# Minibinder against a Streptoalloteichus FCD domain-containing protein

Target sequence: MVCRGLVLGDYLVAVQRFIAQLGQPADIARFHGLAGAVLRGDASALLVFLHTARNRLVAHQAPPEVWDRHDEALSVVVDLAADGATFRRLENDLHRGLLMSYRAAVWE

Starting binder sequence: SELERLQRRVARVLKRFLRALFRLPDAGEDLVDIFNRFAEASELFKEWKEGGGRDRRLRRRIRRMYEELYDEMEEMIAEVRAQ

Co-folded model of the target and the binder:
């Protein structure tokens, strides 16, 4: 469903904006690479993104709005797994919603 | 049903597991493994239901997969909390 993809796209954007504010070049590059893999449909990269993001959100005391996006994304990922999807490729409708959300945020 | 309740319990523990993992820097491979196994068990559960829910051997396999996942995740969460 496209709505779940919008949640994931918003999440990728929220984390990348937060990481950019911290000004750590290695982290900026890492999340940019992970987001790119997710945008190409790599579901395993999304799991790595979530894990790495949680580490940084704790370490840098991320604000509630970034945590809310993280928790929403976590719920989407668990729901996908409960539907029996394997984490090598995102479903087409989910991937389209993700791209729509991400592209909209970049144009802002 | 018994398997539906078990799946929901495993999904709930999985959320707790994901939240706990930030304290385990080596846990990325464990996360991917746990997630893929949960997805695999859930796919088998879906097939079992679509097949009429009569295959008792398959049902037992699905239950074991969920139970093993639950126990493994609870163990790791407990280890993080013992820090």
């Amino acid at each position: 469903m496209v709505c779940r993809g919008l949640v994931l796209g918003d999440y990728l954007v929220a984390v990348q904006r937060f990481i950019a504010q911290l000004g750590q070049p290695a982290d900026i590059a890492r999340f940019h690479g992970l987001a790119g893999a997710v945008l190409r449909g790599d579901a395993s990269a999304l799991l790595v993104f979530l894990h790495t993001a949680r580490n940084r959100l704790v370490a840098h005391q991320a604000p509630p709005e970034v945590w809310d996006r993280h928790d929403e994304a976590l719920s989407v990922v668990v729901d996908l797994a409960a539907d029996g999807a394997t984490f090598r490729r995102l479903e087409n409708d989910l991937h389209r919603g993700l791209l729509m959300s991400y592209r909209a945020a970049v144009w802002e | 049903s018994e398997l539906e309740r078990l799946q929901r319990r495993v999904a709930r523990v999985l959320k707790r597991f994901l939240r706990a993992l930030f304290r385990l820097p080596d846990a990325g491979e464990d996360l991917v493994d746990i997630f893929n196994r949960f997805a695999e068990a859930s796919e088998l559960f879906k097939e079992w239901k679509e097949g009429g829910g009569r295959d008792r051997r398959l049902r037992r396999r699905i239950r074991r997969m969920y139970e093993e996942l639950y126990d493994e995740m609870e163990e790791m969460i407990a280890e993080v909390r013992a820090q």

All structures and outcomes here were computed, and none has been confirmed by experiment.

## Helix contacts around target Val78 and Ala81

With Gln7→Met and Ala11→Asn together, the predicted hold of the binder on the target loosened sharply. Binder Gln7 had hydrogen-bonded to the backbone of target Ala82, and Ala11 had grazed target Val78. The variant could not be placed reliably. Methionine cannot donate that bond, and asparagine brings a polar group toward a nonpolar surface, but their effects were not separated. The starting design remained the current lead.

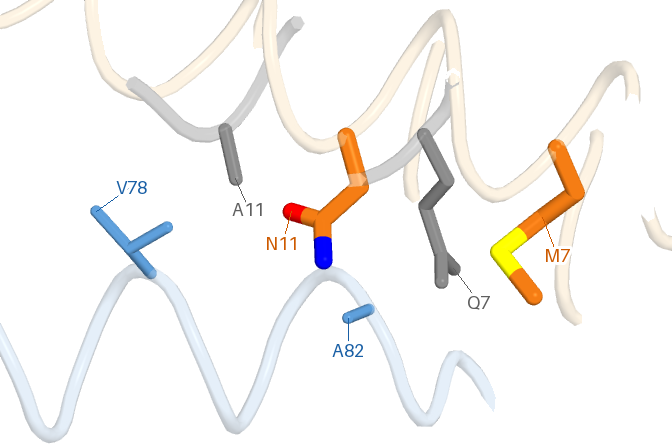
Gln7→Met and Ala11→Asn near target Val78 and Ala82, with old side chains gray, new ones orange and target residues blue. Each close-up shows one of several predicted models, with close polar atoms joined by dashes; the discussion ignores those that don't recur across predictions.

Leu14→Glu made the binder bind worse in the prediction. The leucine had rested against target Val78, and no dependable pose emerged with glutamate. A charged group is probably a poor partner for valine, which offers nothing to make up for the water it would shed.

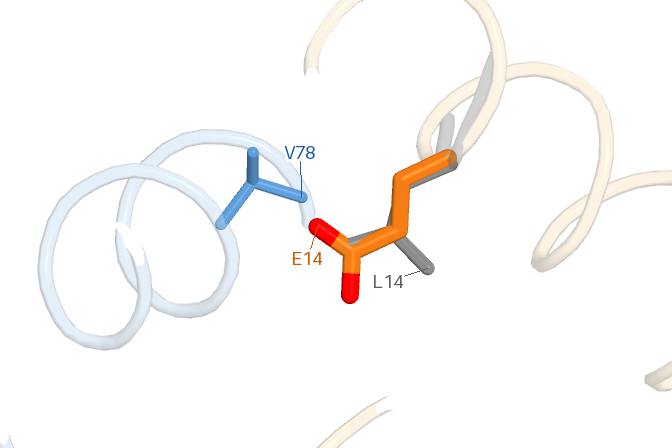
Leu14→Glu beside target Val78, overlaid on the earlier pose.

When Ala11→Phe was introduced, the modelled complex was weaker. The alanine's light contact with target Val78 gave way to an uncertain placement of the binder. Phenylalanine is hydrophobic like its would-be partner, so the trouble may have been a lack of room for the ring.

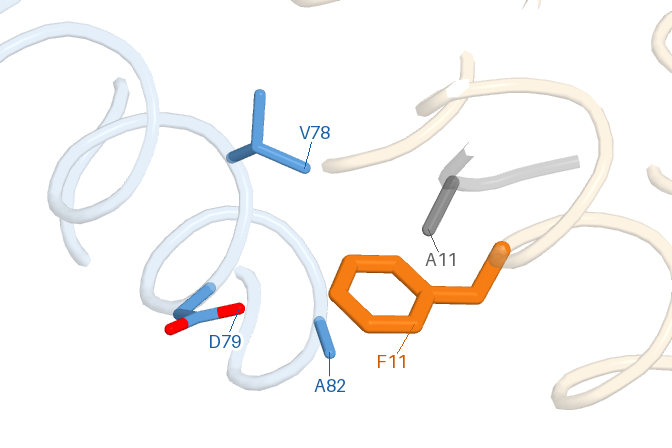
Ala11→Phe near target Val78, Asp79 and Ala82.

With Ala39→Glu, on the binder's second helix, the predicted hold loosened. Ala39 had lain against target Ala81, and the variant found no settled pose. A carboxylate may be ill suited to this spot, where the target helix ends and backbone carbonyls are likely to be exposed.

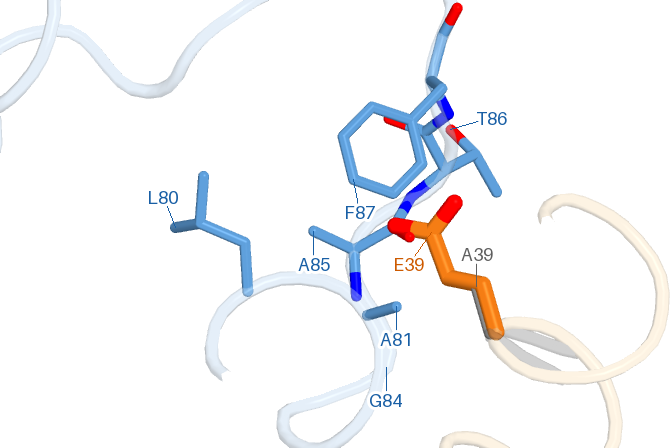
Ala39→Glu near target Ala81, Thr86 and Phe87, overlaid on the earlier pose.

Pro25→Leu and Ser42→Trp together were predicted to make binding much worse. Pro25, in the binder's loop, had brushed target His51, while Ser42 had sat against target Ala82. No trustworthy pose was obtained. Losing proline could loosen the loop and tryptophan could crowd a close contact, but neither was tested alone.

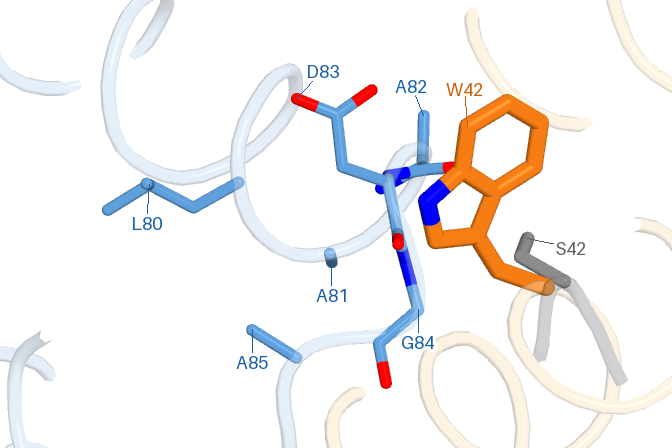
Ser42→Trp near target Ala81, Ala82 and Asp83, overlaid on the earlier pose.

## The first helix and the target's charged residues

When Ala20→Val and Leu21→Tyr were introduced, the computed complex was tighter. Binder position 20 had no lasting target contact before or after, and position 21 traded a faint contact with target His51 for one with Arg54.

The binder also moved. Its Lys15 gained a salt bridge to target Asp79, Gln7 settled against Ala82 and Arg19 against Asp71, while Ala39 drew away from target Ala81. The gain plausibly came from this reseating, though it could not be assigned to either replacement. Both were carried forward in the current lead.

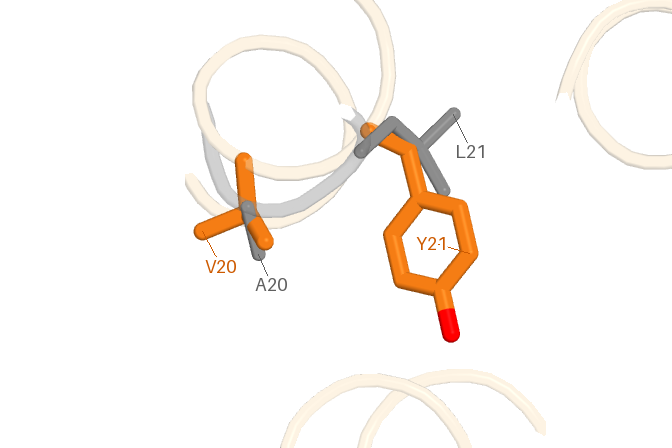
Ala20→Val and Leu21→Tyr, with the old binder overlaid on the new pose and no target residue close enough to draw.

With Arg23→Gln, the predicted hold loosened. Binder Arg23 had lain against target Trp67 and formed a salt bridge with Asp71, whereas glutamine only skimmed target Arg54. The binder shifted, bringing its Phe22 against target Leu50 and His51 but losing the bridge from Lys15 to target Asp79. Arginine can pair with an acid while lying along an aromatic ring, and so may have fixed this end of the helix in place.

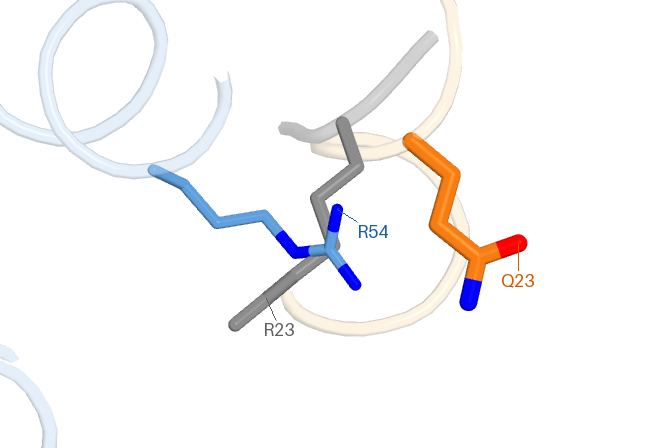
Arg23→Gln near target Arg54, with the old binder overlaid on the new pose.

Lys15→Phe made the binder bind far worse in the model, leaving its position unresolved. The lysine had touched target Ser75 and Val78, hydrogen-bonded to Ser75 and formed a salt bridge with Asp79. Phenylalanine could supply nonpolar surface but neither polar interaction, which probably contributed to the loss.

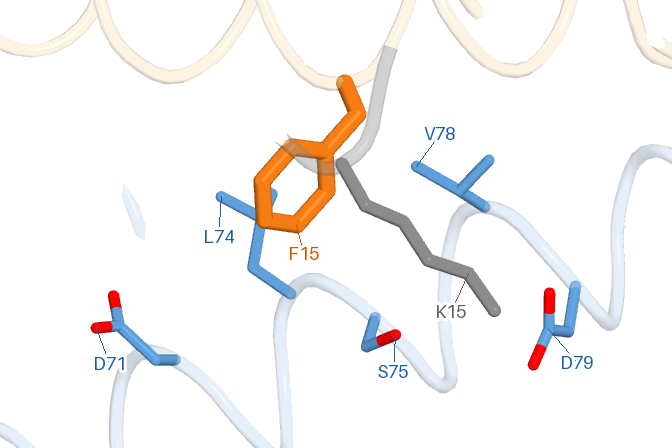
Lys15→Phe near target Ser75, Val78 and Asp79.

When Leu14→Met and Arg19→Ala were introduced, the predicted complex was much weaker. Methionine kept the leucine's contact with target Val78, but alanine lost the arginine's contact with target Asp71. The backbone of binder Phe22 also lost a hydrogen bond to target Arg54. These contacts point toward position 19, although a poorer fit of methionine could not be excluded.

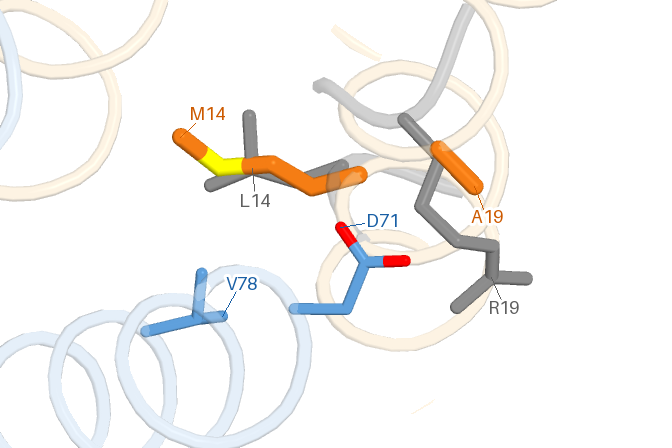
Leu14→Met and Arg19→Ala with target Val78 and Asp71.

## The target's Thr86 loop and the adjoining helix face

With Ala39→Arg, the predicted hold tightened. In the current lead, Ala39 made only marginal contact with target Ala81. Arginine reached into the following target loop, hydrogen-bonding to the backbone of Thr86 and lying against Phe87, while binder Phe38 lost contact with target Val78. A long side chain that donates hydrogen bonds seemed to suit this site, consistent with the earlier result for glutamate. This design became the current lead.

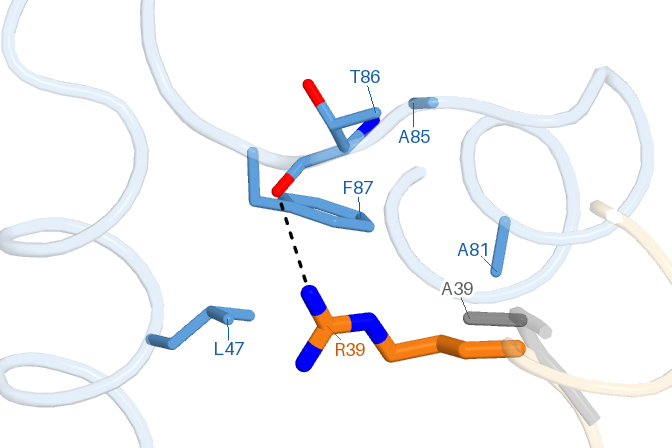
Ala39→Arg near target Ala81, Thr86 and Phe87.

Lys15→Arg was predicted to make binding far worse. The charge was preserved, yet no reliable pose replaced the one in which lysine met target Ser75, Val78 and Asp79. Taken with the phenylalanine result, this suggested that the site needs lysine's slim shape and compact tip as well as its charge.

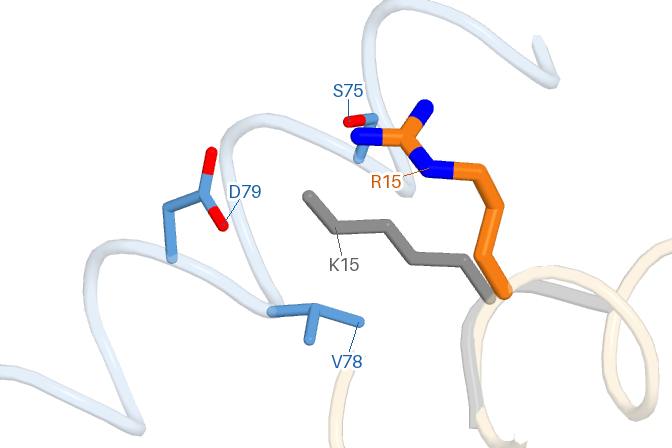
Lys15→Arg near target Ser75, Val78 and Asp79, overlaid on the earlier pose.

When Leu14→Ala was introduced, the modelled complex was much weaker and its arrangement uncertain. Alanine is probably too short to cover target Val78 as leucine had. Together with the glutamate design, this implied that binder position 14 needs both bulk and nonpolar character.

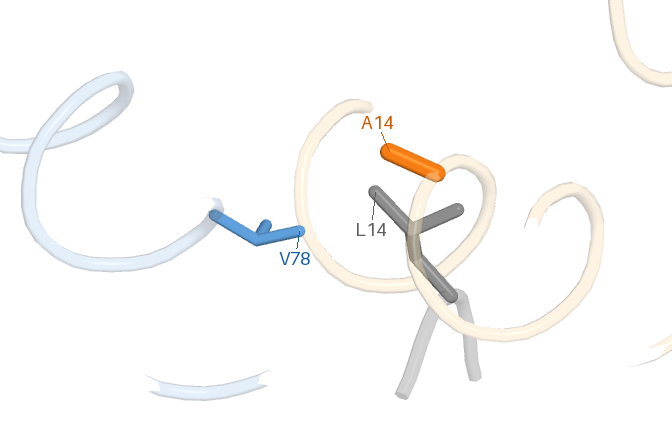
Leu14→Ala beside target Val78.

With Arg19→His, the predicted hold loosened greatly, and the binder could not be positioned with confidence. Arg19 had lain against target Asp71. Histidine, like the alanine tried earlier, is shorter and largely uncharged, so reach and positive charge may both matter beside this acid.

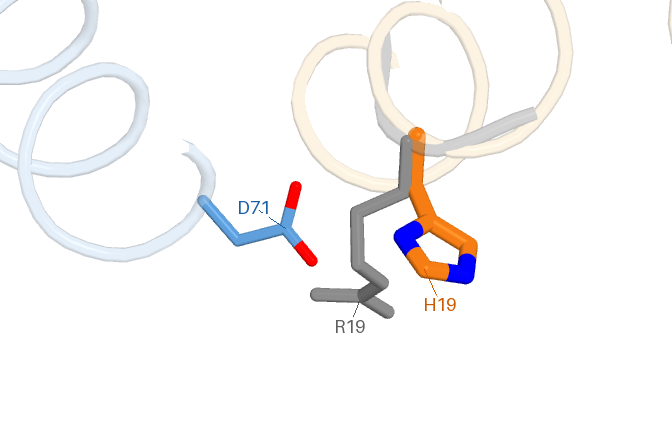
Arg19→His beside target Asp71, overlaid on the earlier pose.

Arg23→Lys and Asp26→Glu together made the binder bind far worse in the prediction. Lys23 lay against target Arg54 instead of keeping the arginine's contacts with Trp67 and Asp71. In the binder's loop, Glu26 lost the aspartate's slight contact with target Arg54.

The pose shifted, and despite new nonpolar contacts, binder Gln7 lost its hydrogen bond to target Ala82 and Leu14 left Val78. Positive charge at position 23 had not preserved the salt bridge, though Glu26 may have shared responsibility.

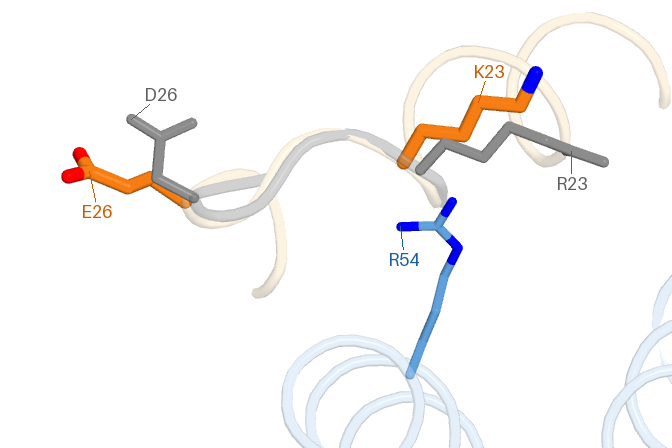
Arg23→Lys and Asp26→Glu near target Arg54, with the old binder overlaid on the new pose.

When Phe38→Leu was introduced, the computed complex was far weaker, with no well-defined pose. Phe38, on the binder's second helix, had covered target Ala81 and Ala82. Such small residues leave a shallow surface, which a broad ring probably fills better than leucine can.

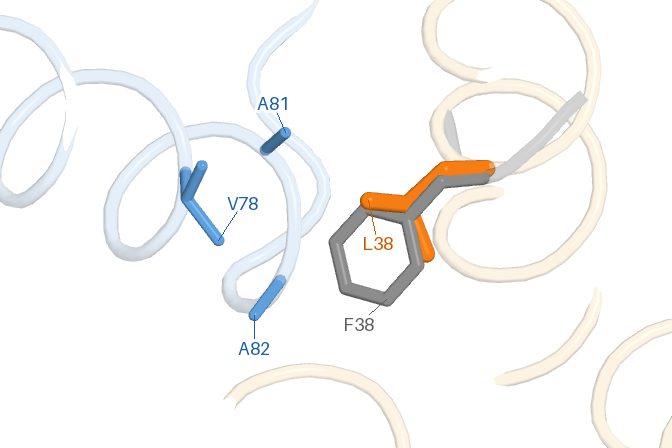
Phe38→Leu near target Val78, Ala81 and Ala82, overlaid on the earlier pose.

## The binder's turn and target Arg54

With Arg23→Thr, the predicted hold loosened markedly. Threonine touched target Arg54 in place of Trp67 and Asp71, and the binder moved. Its Leu14 slid from target Val78 to Ala81, and Lys15 lost its hydrogen bond to target Ser75. Every replacement at position 23 had thus come with a shifted pose, supporting the idea that arginine keeps the helix aligned.

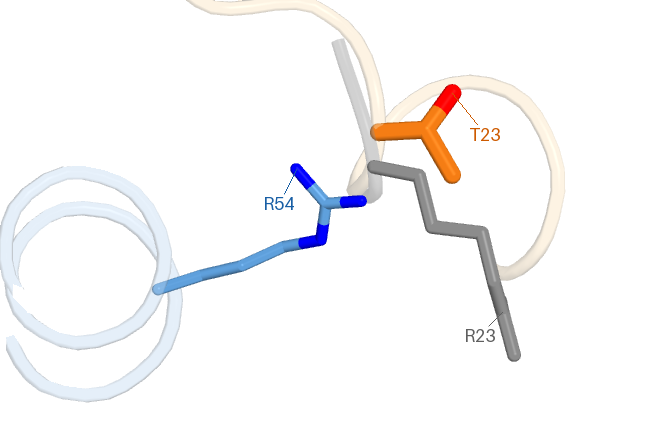
Arg23→Thr near target Arg54, with the old binder overlaid on the new pose.

Phe22→Gly made the binder bind far better in the model. The ring, near the end of the first helix, had contacted target Arg54, His70 and Leu74. Glycine gave up those contacts but kept the backbone hydrogen bond to Arg54. Elsewhere, binder Leu31 gained contact with target Arg54, and Phe35 and Phe38 with target Val78.

The ring may have been propping the two proteins apart, so that removing it let the second helix sit closer. Glycine's backbone flexibility could also have helped. This design became the current lead.

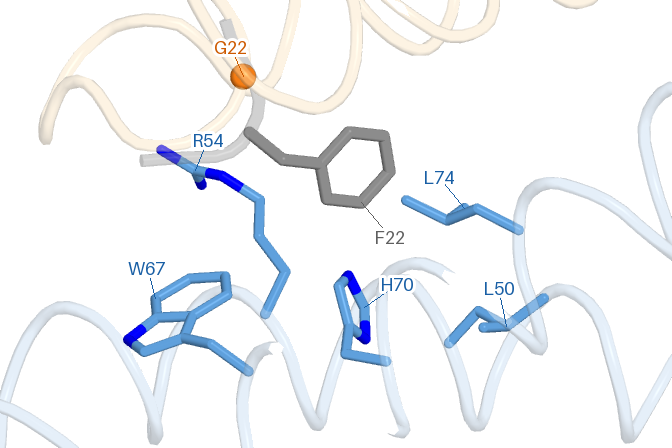
Phe22→Gly near target Arg54, His70 and Leu74.

When Gly28→Thr was introduced, the predicted complex was much weaker. Gly28, at the start of the binder's second helix, had only brushed target His51 and Arg54. Threonine touched target Val48 and hydrogen-bonded to His51, but the pose shifted. The backbone of binder Leu24 switched its hydrogen bond from target Arg54 to His51, and Arg23 lost target Trp67 and Asp71. The new contacts apparently did not repay those losses.

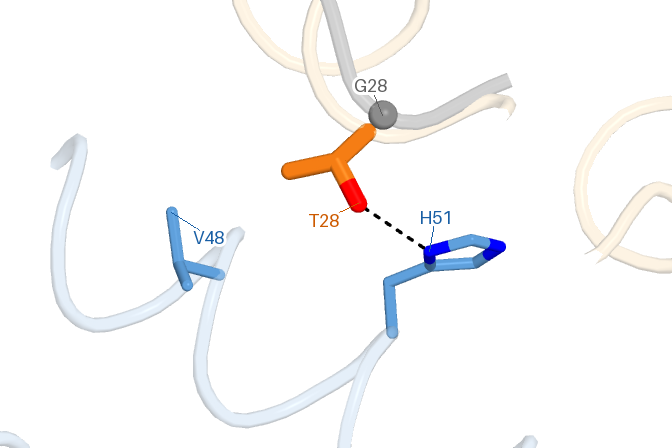
Gly28→Thr near target Val48 and His51, with the old binder overlaid on the new pose.

With Gly28→Asn, the predicted hold was essentially unchanged. Asparagine lay against target His51 and hydrogen-bonded to Arg54 and Asn55, and the contacts do not explain why this brought no gain. Since a side chain was tolerated here, threonine's problem may have been its branching close to the backbone. The current lead kept Gly28.

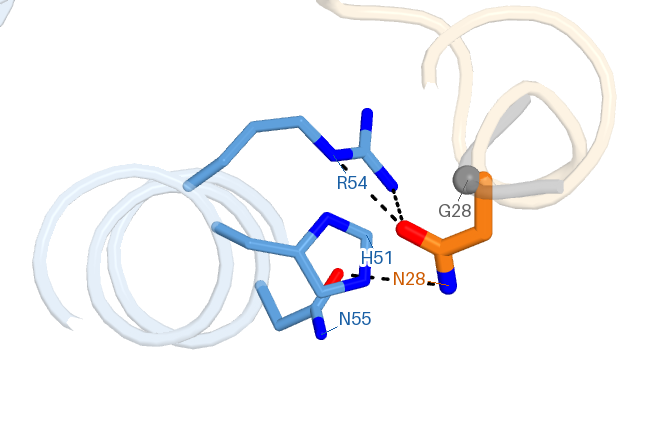
Gly28→Asn near target His51, Arg54 and Asn55.

## The complete interface

The best design overall carried Ala20→Val, Leu21→Tyr, Phe22→Gly and Ala39→Arg. It was predicted to bind far better than the starting binder, with a confidently modelled interface.

Final binder sequence: SELERLQRRVARVLKRFLRVYGRLPDAGEDLVDIFNRFREASELFKEWKEGGGRDRRLRRRIRRMYEELYDEMEEMIAEVRAQ

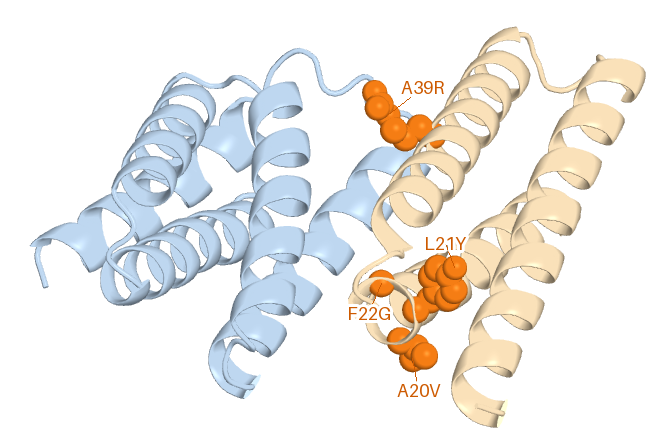
The final complex, with the target pale blue, the binder pale orange and side chains that differ from the start as orange spheres.

## What the predictions favor

The predictions favor nonpolar cover over target Val78, Ala81 and Ala82, supplied by leucine at binder position 14 and phenylalanine at 38. Binder Phe35, which spanned target Leu47, Val77, Val78, Ala81 and Phe87, and Leu18, against target Leu74, extended this cover but were never varied.

Around that patch, they favor particular basic side chains on the binder: lysine at 15 for target Ser75 and Asp79, arginine at 19 for Asp71, arginine at 23 for Trp67 and Asp71, and arginine at 39 for the Thr86 backbone and Phe87. Near target Arg54, they favor glycine at binder position 22, with the backbone of residues 22 and 24 providing the hydrogen bonds, and glycine or asparagine at 28. Val20 and Tyr21 were supported only as a pair, while the case for keeping Gln7, Pro25 and Ser42 also rested on double replacements.

The predictions argue against acids at binder positions 14 and 39, smaller side chains at 14 and 38, phenylalanine at 11 or 22, and threonine at 28. They also caution against treating lysine and arginine as interchangeable, and against adding a local contact that pulls Arg23 away from target Trp67 and Asp71.